Client: The target is the MJ1316 RNA cyclic group end recognition domain-containing protein, from bacteria.

Target sequence: MIPIQDLFSKIRWDKEFGKGHFEIGYEDHWEEKIIRIAFKKIVFEEGNHFSFQIKLGGEMVTIPFHRIKEVYRDGGIIWQRSR

Starting minibinder: SEEDWAGFSEEEKALIREVAEIYRAEYGPYAPRAAAYMYFVFRMERGGRGLTAEAFDRYIERNRSDFEDVVEDVRLESQ

Predicted structure:
Amino acid sequence: MIPIQDLFSKIRWDKEFGKGHFEIGYEDHWEEKIIRIAFKKIVFEEGNHFSFQIKLGGEMVTIPFHRIKEVYRDGGIIWQRSR
Amino acid sequence: SEEDWAGFSEEEKALIREVAEIYRAEYGPYAPRAAAYMYFVFRMERGGRGLTAEAFDRYIERNRSDFEDVVEDVRLESQ
């Protein structure tokens, strides 16, 4: 399994691999559940290797990279944490 | 990376290293960088307040599964 940030870089910059509909599943500790959101909604902060942002309801929400538990391509899981 | 550490003050680096030593026996050489990642989130969630070694250690313990995920991320990044 590759590091999540390497997978994200591949989705963003590899033209052939990046074709498709990608989604991430991140853990929301307040709701204690996995929330799925389209990869295209992610806003990356240059130089920030700890977290990313997503726009929800007109606000930017900061999510740590380690809370990503799953990644999907066209509905099929392609990355998942052990356990 | 060294750039990740550059974003912390010297006081923060010392605190991170102090707490990481608690976990080094269990998680080995990945503990310091994993602790740095956990500290970023700890600081963010507390709004920059109450950033003591005791509070940070309790944060790691309460979020042990997140910490283990971060340790694995650091391990994979080092290969």
């Amino acid at each position: 399994m590759i590091p999540i940030q390497d997978l994200f870089s591949k989705i963003r910059w590899d033209k052939e691999f990046g074709k498709g509909h990608f989604e991430i599943g991140y853990e929301d500790h307040w709701e204690e559940k996995i929330i799925r959101i389209a990869f295209k909604k992610i806003v990356f902060e240059e130089g920030n290797h700890f977290s990313f942002q997503i726009k929800l309801g007109g606000e930017m929400v900061t999510i740590p990279f380690h809370r990503i538990k799953e990644v999907y391509r066209d509905g099929g899981i392609i990355w998942q944490r052990s356990r | 990376s060294e750039e990740d550490w550059a974003g912390f003050s010297e006081e923060e680096k010392a605190l991170i290293r102090e707490v990481a030593e608690i976990y080094r026996a269990e998680y080995g050489p990945y503990a310091p960088r994993a602790a740095a990642y956990m500290y970023f989130v700890f600081r963010m969630e507390r709004g920059g307040r109450g950033l003591t070694a005791e509070a940070f250690d309790r944060y790691i313990e309460r979020n042990r599964s997140d910490f283990e995920d971060v340790v694995e991320d650091v391990r994979l990044e080092s290969q």

Consultant: Every structure and binding outcome here is a computed prediction, with nothing measured.

Client: Binder D69 forms salt bridges with target K69, R81 and R83. How does the D69N variant bind compared with the starting design, our incumbent?

Consultant: It is predicted to bind more weakly, with no reliable pose. Asparagine keeps aspartate's bulk but changes its charge and hydrogen bonding, perhaps filling the space without paying its way.

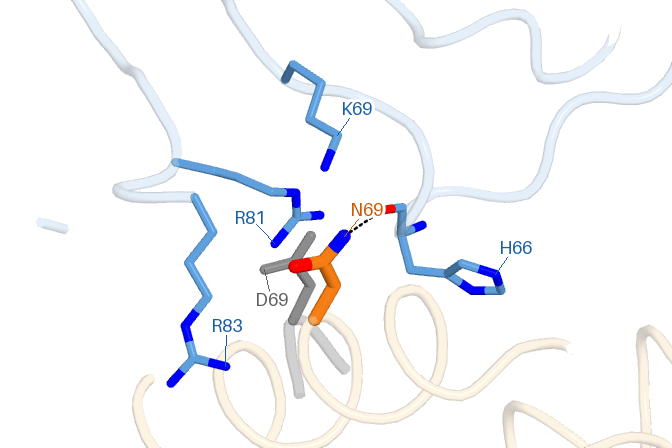
D69N near target H66, K69, R81 and R83, with the old side chain gray, the new one orange and target residues blue. Dashes in these pictures mark polar contacts in a single prediction; the description keeps to bonds found in a majority of the models.

Client: Binder G50 lies in a loop without steady target contact. Does G50N reduce affinity?

Consultant: No, predicted affinity is about the same. Asparagine makes no lasting contact either, which probably explains the indifference. The incumbent stays.

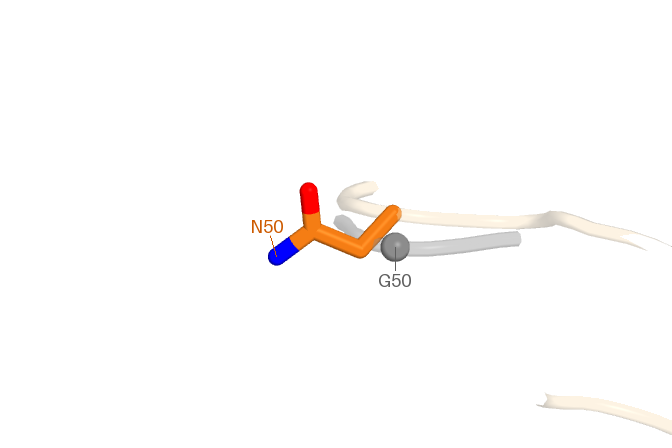
G50N, with no target residue close enough to draw.

Client: Binder F8, also in a loop, rests against target F50. Would ordering F8H give me a better binder?

Consultant: No, a worse one is predicted, and its placement is uncertain. Histidine's smaller, more polar ring is probably a poorer partner for phenylalanine.

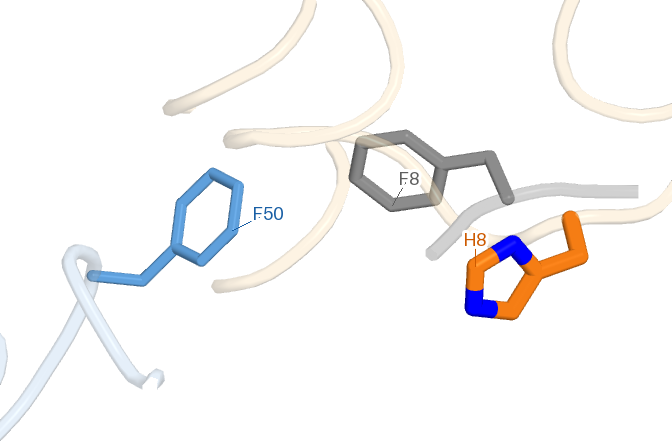
F8H beside target F50, overlaid on the incumbent's pose.

Client: How does D69K compare, replacing the binder aspartate that pairs with target K69, R81 and R83?

Consultant: It is predicted to bind far more weakly, without a dependable pose. A long, positive side chain would likely be repelled by those three positive residues.

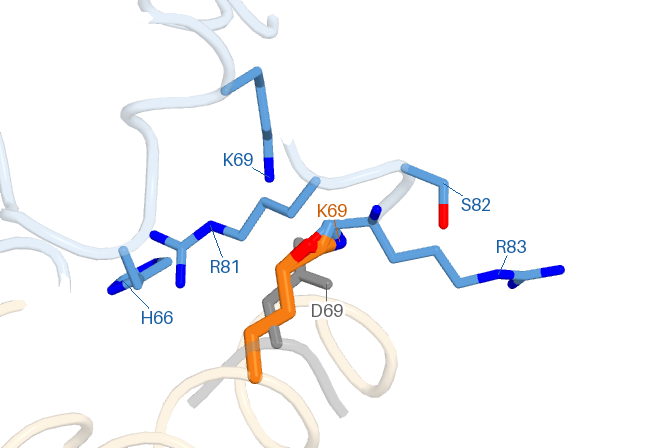
D69K near target H66, K69, R81, S82 and R83.

Client: Binder V41, in helix 3, packs against target P64. Does V41R reduce affinity?

Consultant: Yes, sharply in the prediction, and no clear pose emerges. Arginine may be too large for this nonpolar contact, and it would bring positive charge near target R67.

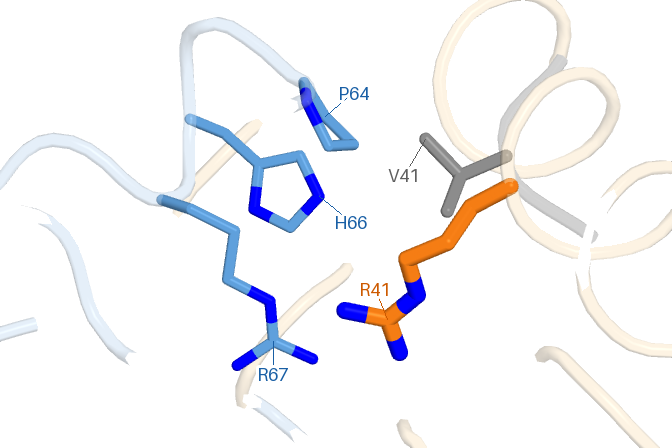
V41R near target P64, H66 and R67.

Client: Would D69E, at the binder position bridging target K69, R81 and R83, give me a better binder?

Consultant: No, a much worse one is expected, with no trustworthy pose. Glutamate keeps the charge but is one carbon longer, suggesting that fit matters here and negative charge alone is insufficient.

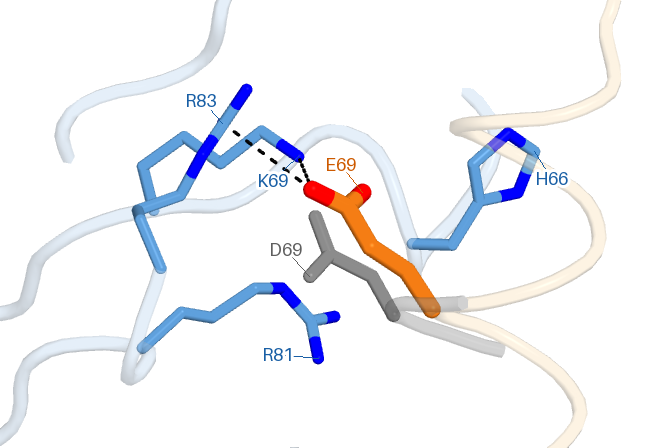
D69E near target H66, K69, R81 and R83.

Client: Binder E45, in helix 3, forms a salt bridge with target R67. How does E45R compare with the incumbent?

Consultant: Modelled binding is far weaker, and the pose is unresolved. Reversing the charge presumably turns attraction to R67 into repulsion.

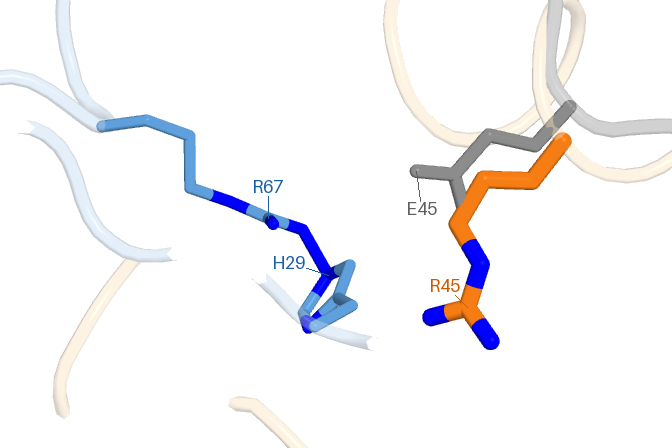
E45R near target H29 and R67.

Client: Does V41M, replacing the binder valine against target P64, reduce affinity?

Consultant: Yes, predicted affinity drops steeply, with no convincing pose. Methionine is nonpolar but, like arginine, longer than valine, so limited room could explain both results.

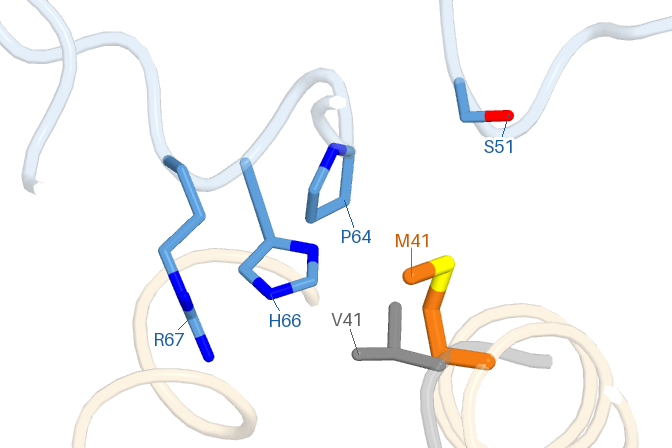
V41M near target S51, P64, H66 and R67.

Client: Binder V70, in helix 5, leans on target H66. Would ordering V70A give me a better binder?

Consultant: Yes, a better one is predicted, and it becomes the incumbent. Alanine still touches H66, while binder S65 gains a hydrogen bond to target R83 and binder D69 gains one involving the backbone with target R81. The smaller, helix-friendly residue may let the helix settle more comfortably.

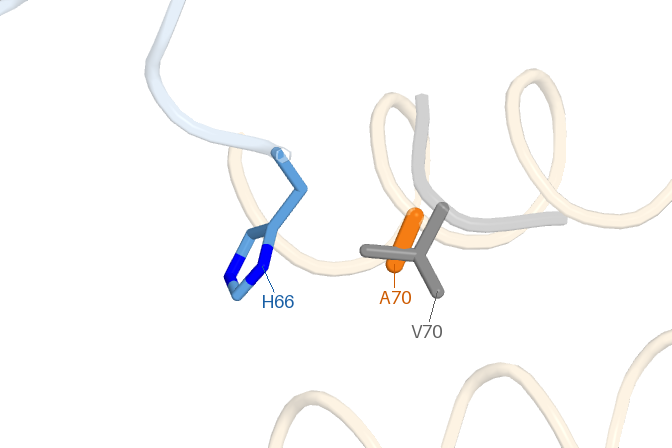
V70A beside target H66.

Client: How does S65A compare, changing the binder serine that now hydrogen-bonds to target R83?

Consultant: It is predicted to bind about as well as the incumbent, which stays. Alanine only grazes R83, and binder E72 picks up a hydrogen bond to target S82. Either the serine's bond matters little or the new one compensates.

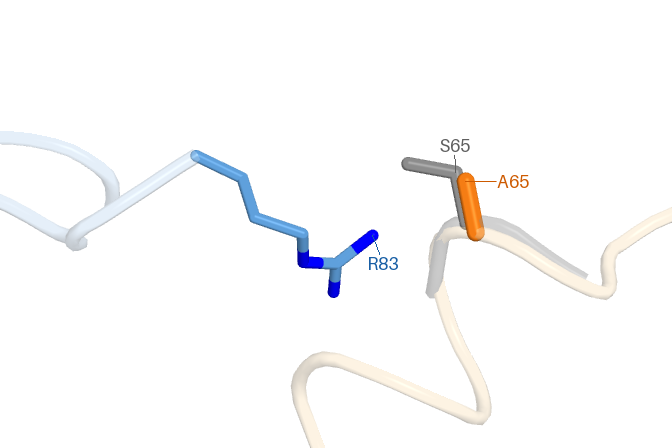
S65A beside target R83.

Client: Binder D66, in helix 5, forms a salt bridge with target R67, hydrogen-bonds to H29, packs against H66 and lies near the like-charged E27. Does D66N reduce affinity?

Consultant: Yes, greatly in the prediction, leaving no settled pose. Losing the salt bridge probably outweighs any relief from repulsion by E27.

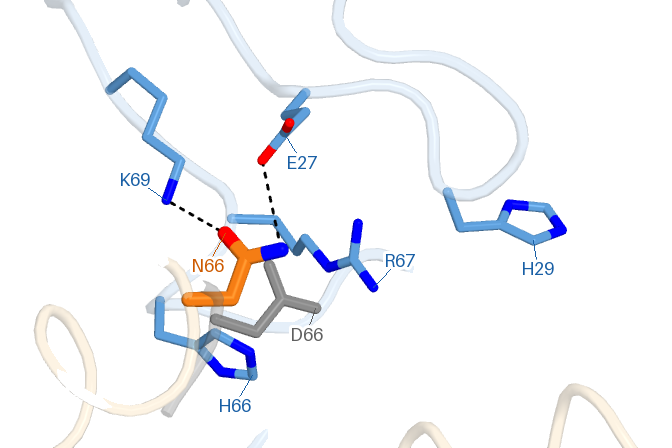
D66N near target E27, H29, H66, R67 and K69.

Client: Binder D73, further along that helix, pairs with target R81. Would D73G give me a better binder?

Consultant: No, a far worse one is predicted, with its position uncertain. Glycine removes the salt bridge and tends to loosen helices, and either could be responsible.

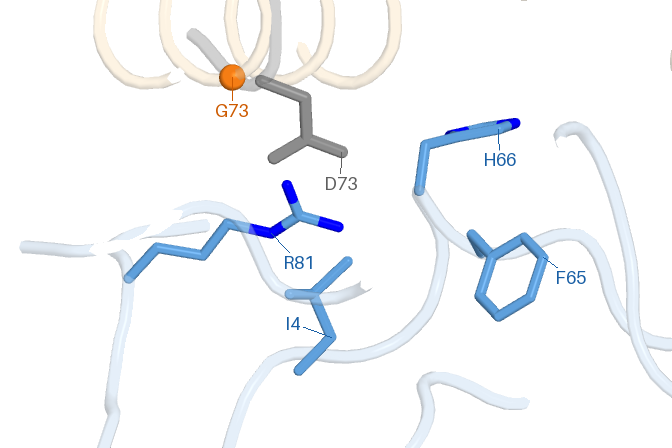
D73G near target I4, F65, H66 and R81.

Client: Binder L76, near the end of helix 5, packs against target P3. How does L76F compare?

Consultant: It is expected to bind much more weakly, and it lacks a reliable pose. A broad, rigid ring may not fit where leucine does.

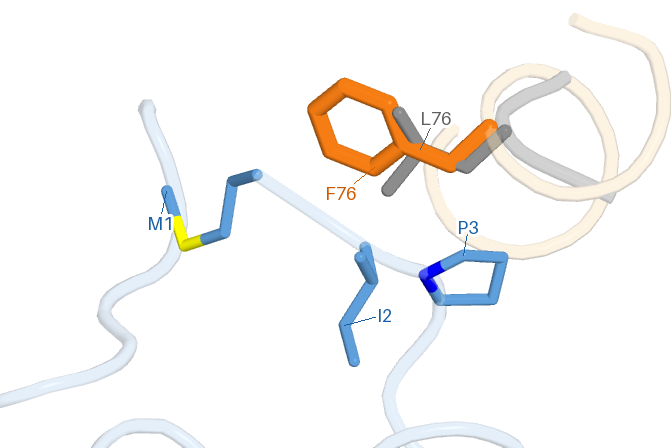
L76F near target M1, I2 and P3.

Client: Binder D69 still bridges target K69, R81 and R83, and has its backbone hydrogen bond with R81. Does D69S reduce affinity?

Consultant: No, it raises predicted affinity, and this variant becomes the incumbent. Serine packs against target H66 and R81, hydrogen-bonds to K69 and keeps the backbone bond. Binder E72 gains hydrogen bonds to target S82, including its backbone, while binder S65 loses its bond to target R83.

Compact size with hydrogen bonding may matter more here than charge, which would fit the losses with the larger asparagine, glutamate and lysine. Those variants lacked V70A, however, so the comparison is imperfect.

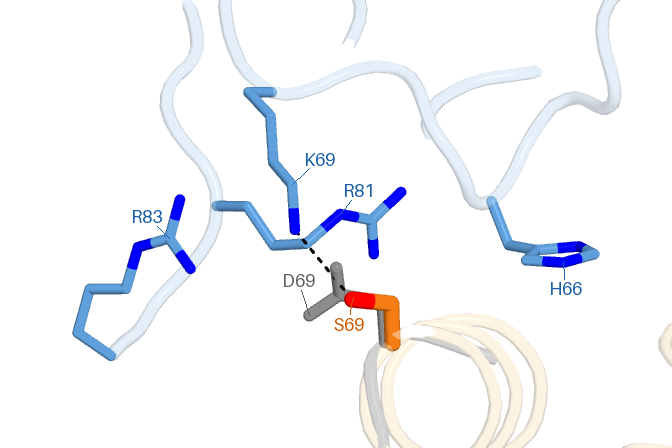
D69S near target H66, K69, R81 and R83.

Client: Would ordering D66P, replacing the binder aspartate that contacts target H29, H66 and R67, give me a better binder?

Consultant: No, the prediction is a much worse binder with no dependable pose. Proline cannot supply the salt bridge or side-chain hydrogen bond, and it may also distort helix 5.

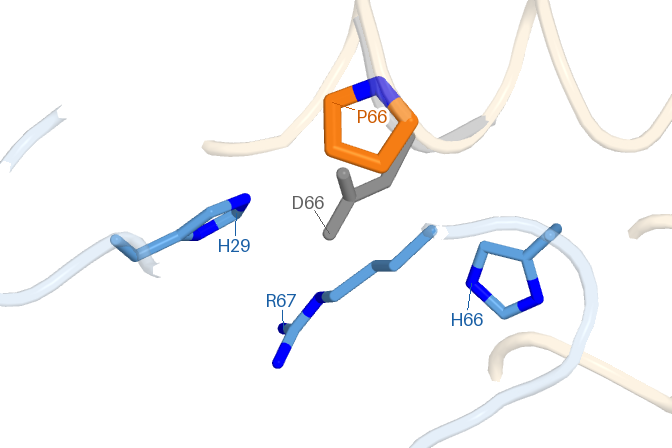
D66P near target H29, H66 and R67, overlaid on the incumbent's pose.

Client: Binder F40, in helix 3, lies against target F50 and S51. How does F40P compare?

Consultant: It is predicted to bind far more weakly. Proline scarcely reaches either residue, so lost aromatic packing is a likely cause, perhaps with a disturbed helix.

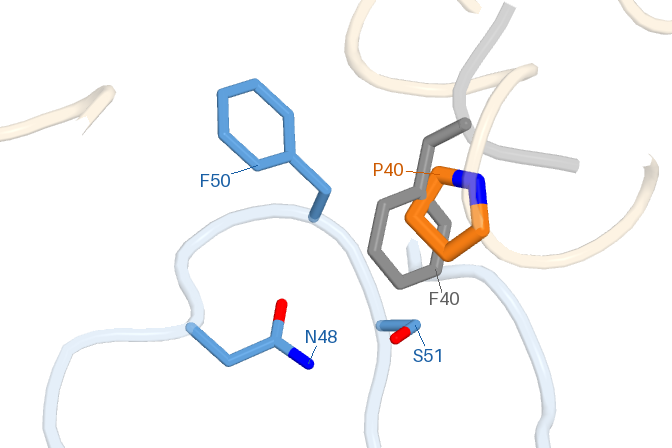
F40P near target N48, F50 and S51.

Client: Does D66H, at the binder position touching target H29, H66 and R67, reduce affinity?

Consultant: Yes, computed affinity falls a long way, and the pose is unclear. Histidine, like asparagine and proline, lacks the negative charge, which points to the pairing with R67 as important.

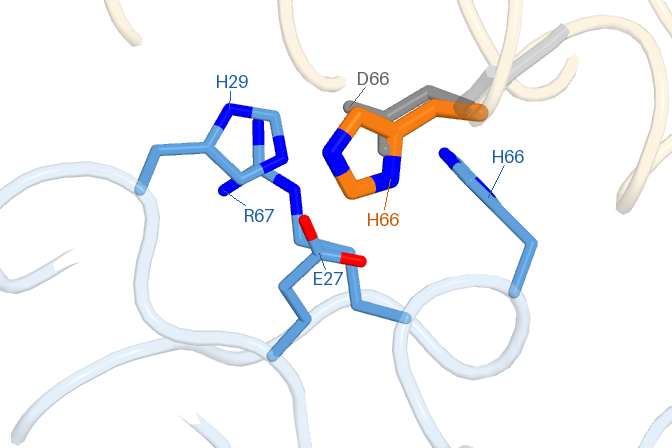
D66H near target E27, H29, H66 and R67, overlaid on the incumbent's pose.

Client: Binder A70 sits against target H66. Would A70V give me a better binder?

Consultant: No, a far worse one is expected, with no firm pose. Restoring the branched valine may crowd H66, consistent with the earlier gain from alanine.

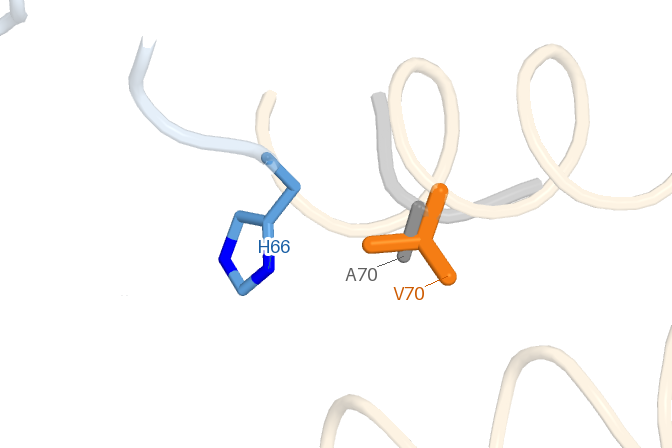
A70V beside target H66.

Client: Binder A36, in helix 3, only brushes target F50. How does A36L compare?

Consultant: It is predicted to bind far more tightly and becomes the incumbent. Leucine packs against F50, and binder D4 gains both packing against F50 and a hydrogen bond to target H49. The larger nonpolar side chain probably fills spare room beside the ring and steadies the neighboring contacts.

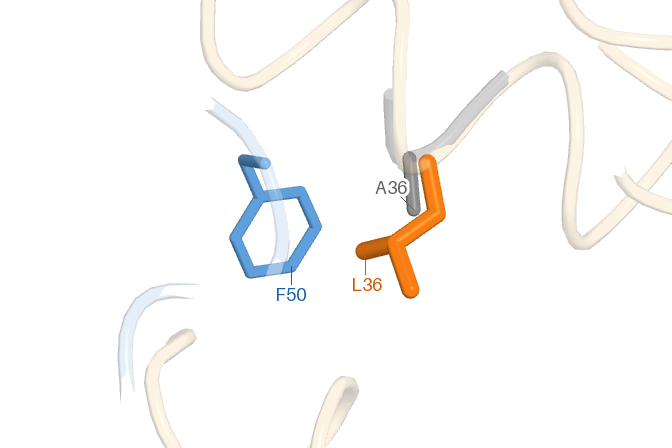
A36L beside target F50.

Client: Which design is best overall?

Consultant: The one carrying V70A, D69S and A36L. It has a confidently modelled interface and is predicted to bind far better than the starting design.

Final sequence: SEEDWAGFSEEEKALIREVAEIYRAEYGPYAPRAALYMYFVFRMERGGRGLTAEAFDRYIERNRSDFESAVEDVRLESQ

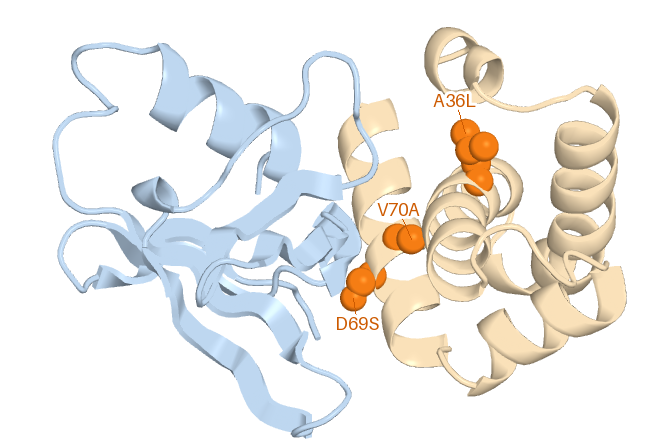
The final complex, with the target pale blue, the binder pale orange and side chains that differ from the start as orange spheres.

Client: What does this target want from a binder?

Consultant: The predictions favor nonpolar cover around target F50, from binder F8, L36, Y37 and F40, with binder D4 bonding to target H49. They favor compact valine at binder 41 against target P64, and leucine over phenylalanine at binder 76 against target P3. Binder M38, M44 and E77 also pack against the target, though they and D4, Y37 and E72 were never varied.

Acidic side chains are favored at binder 45 and 66, facing target R67, and at binder 73, facing target R81, which binder E72 also engages. Beside target H66, small residues do best: serine at binder 69 and alanine at 70. Binder 50 and 65 each tolerate the one substitution tried.

The predictions argue against positive charges facing the target's basic residues, extra bulk at binder 41, 69, 70 or 76, a more polar ring at binder 8, and proline or glycine in place of contact residues in the helices.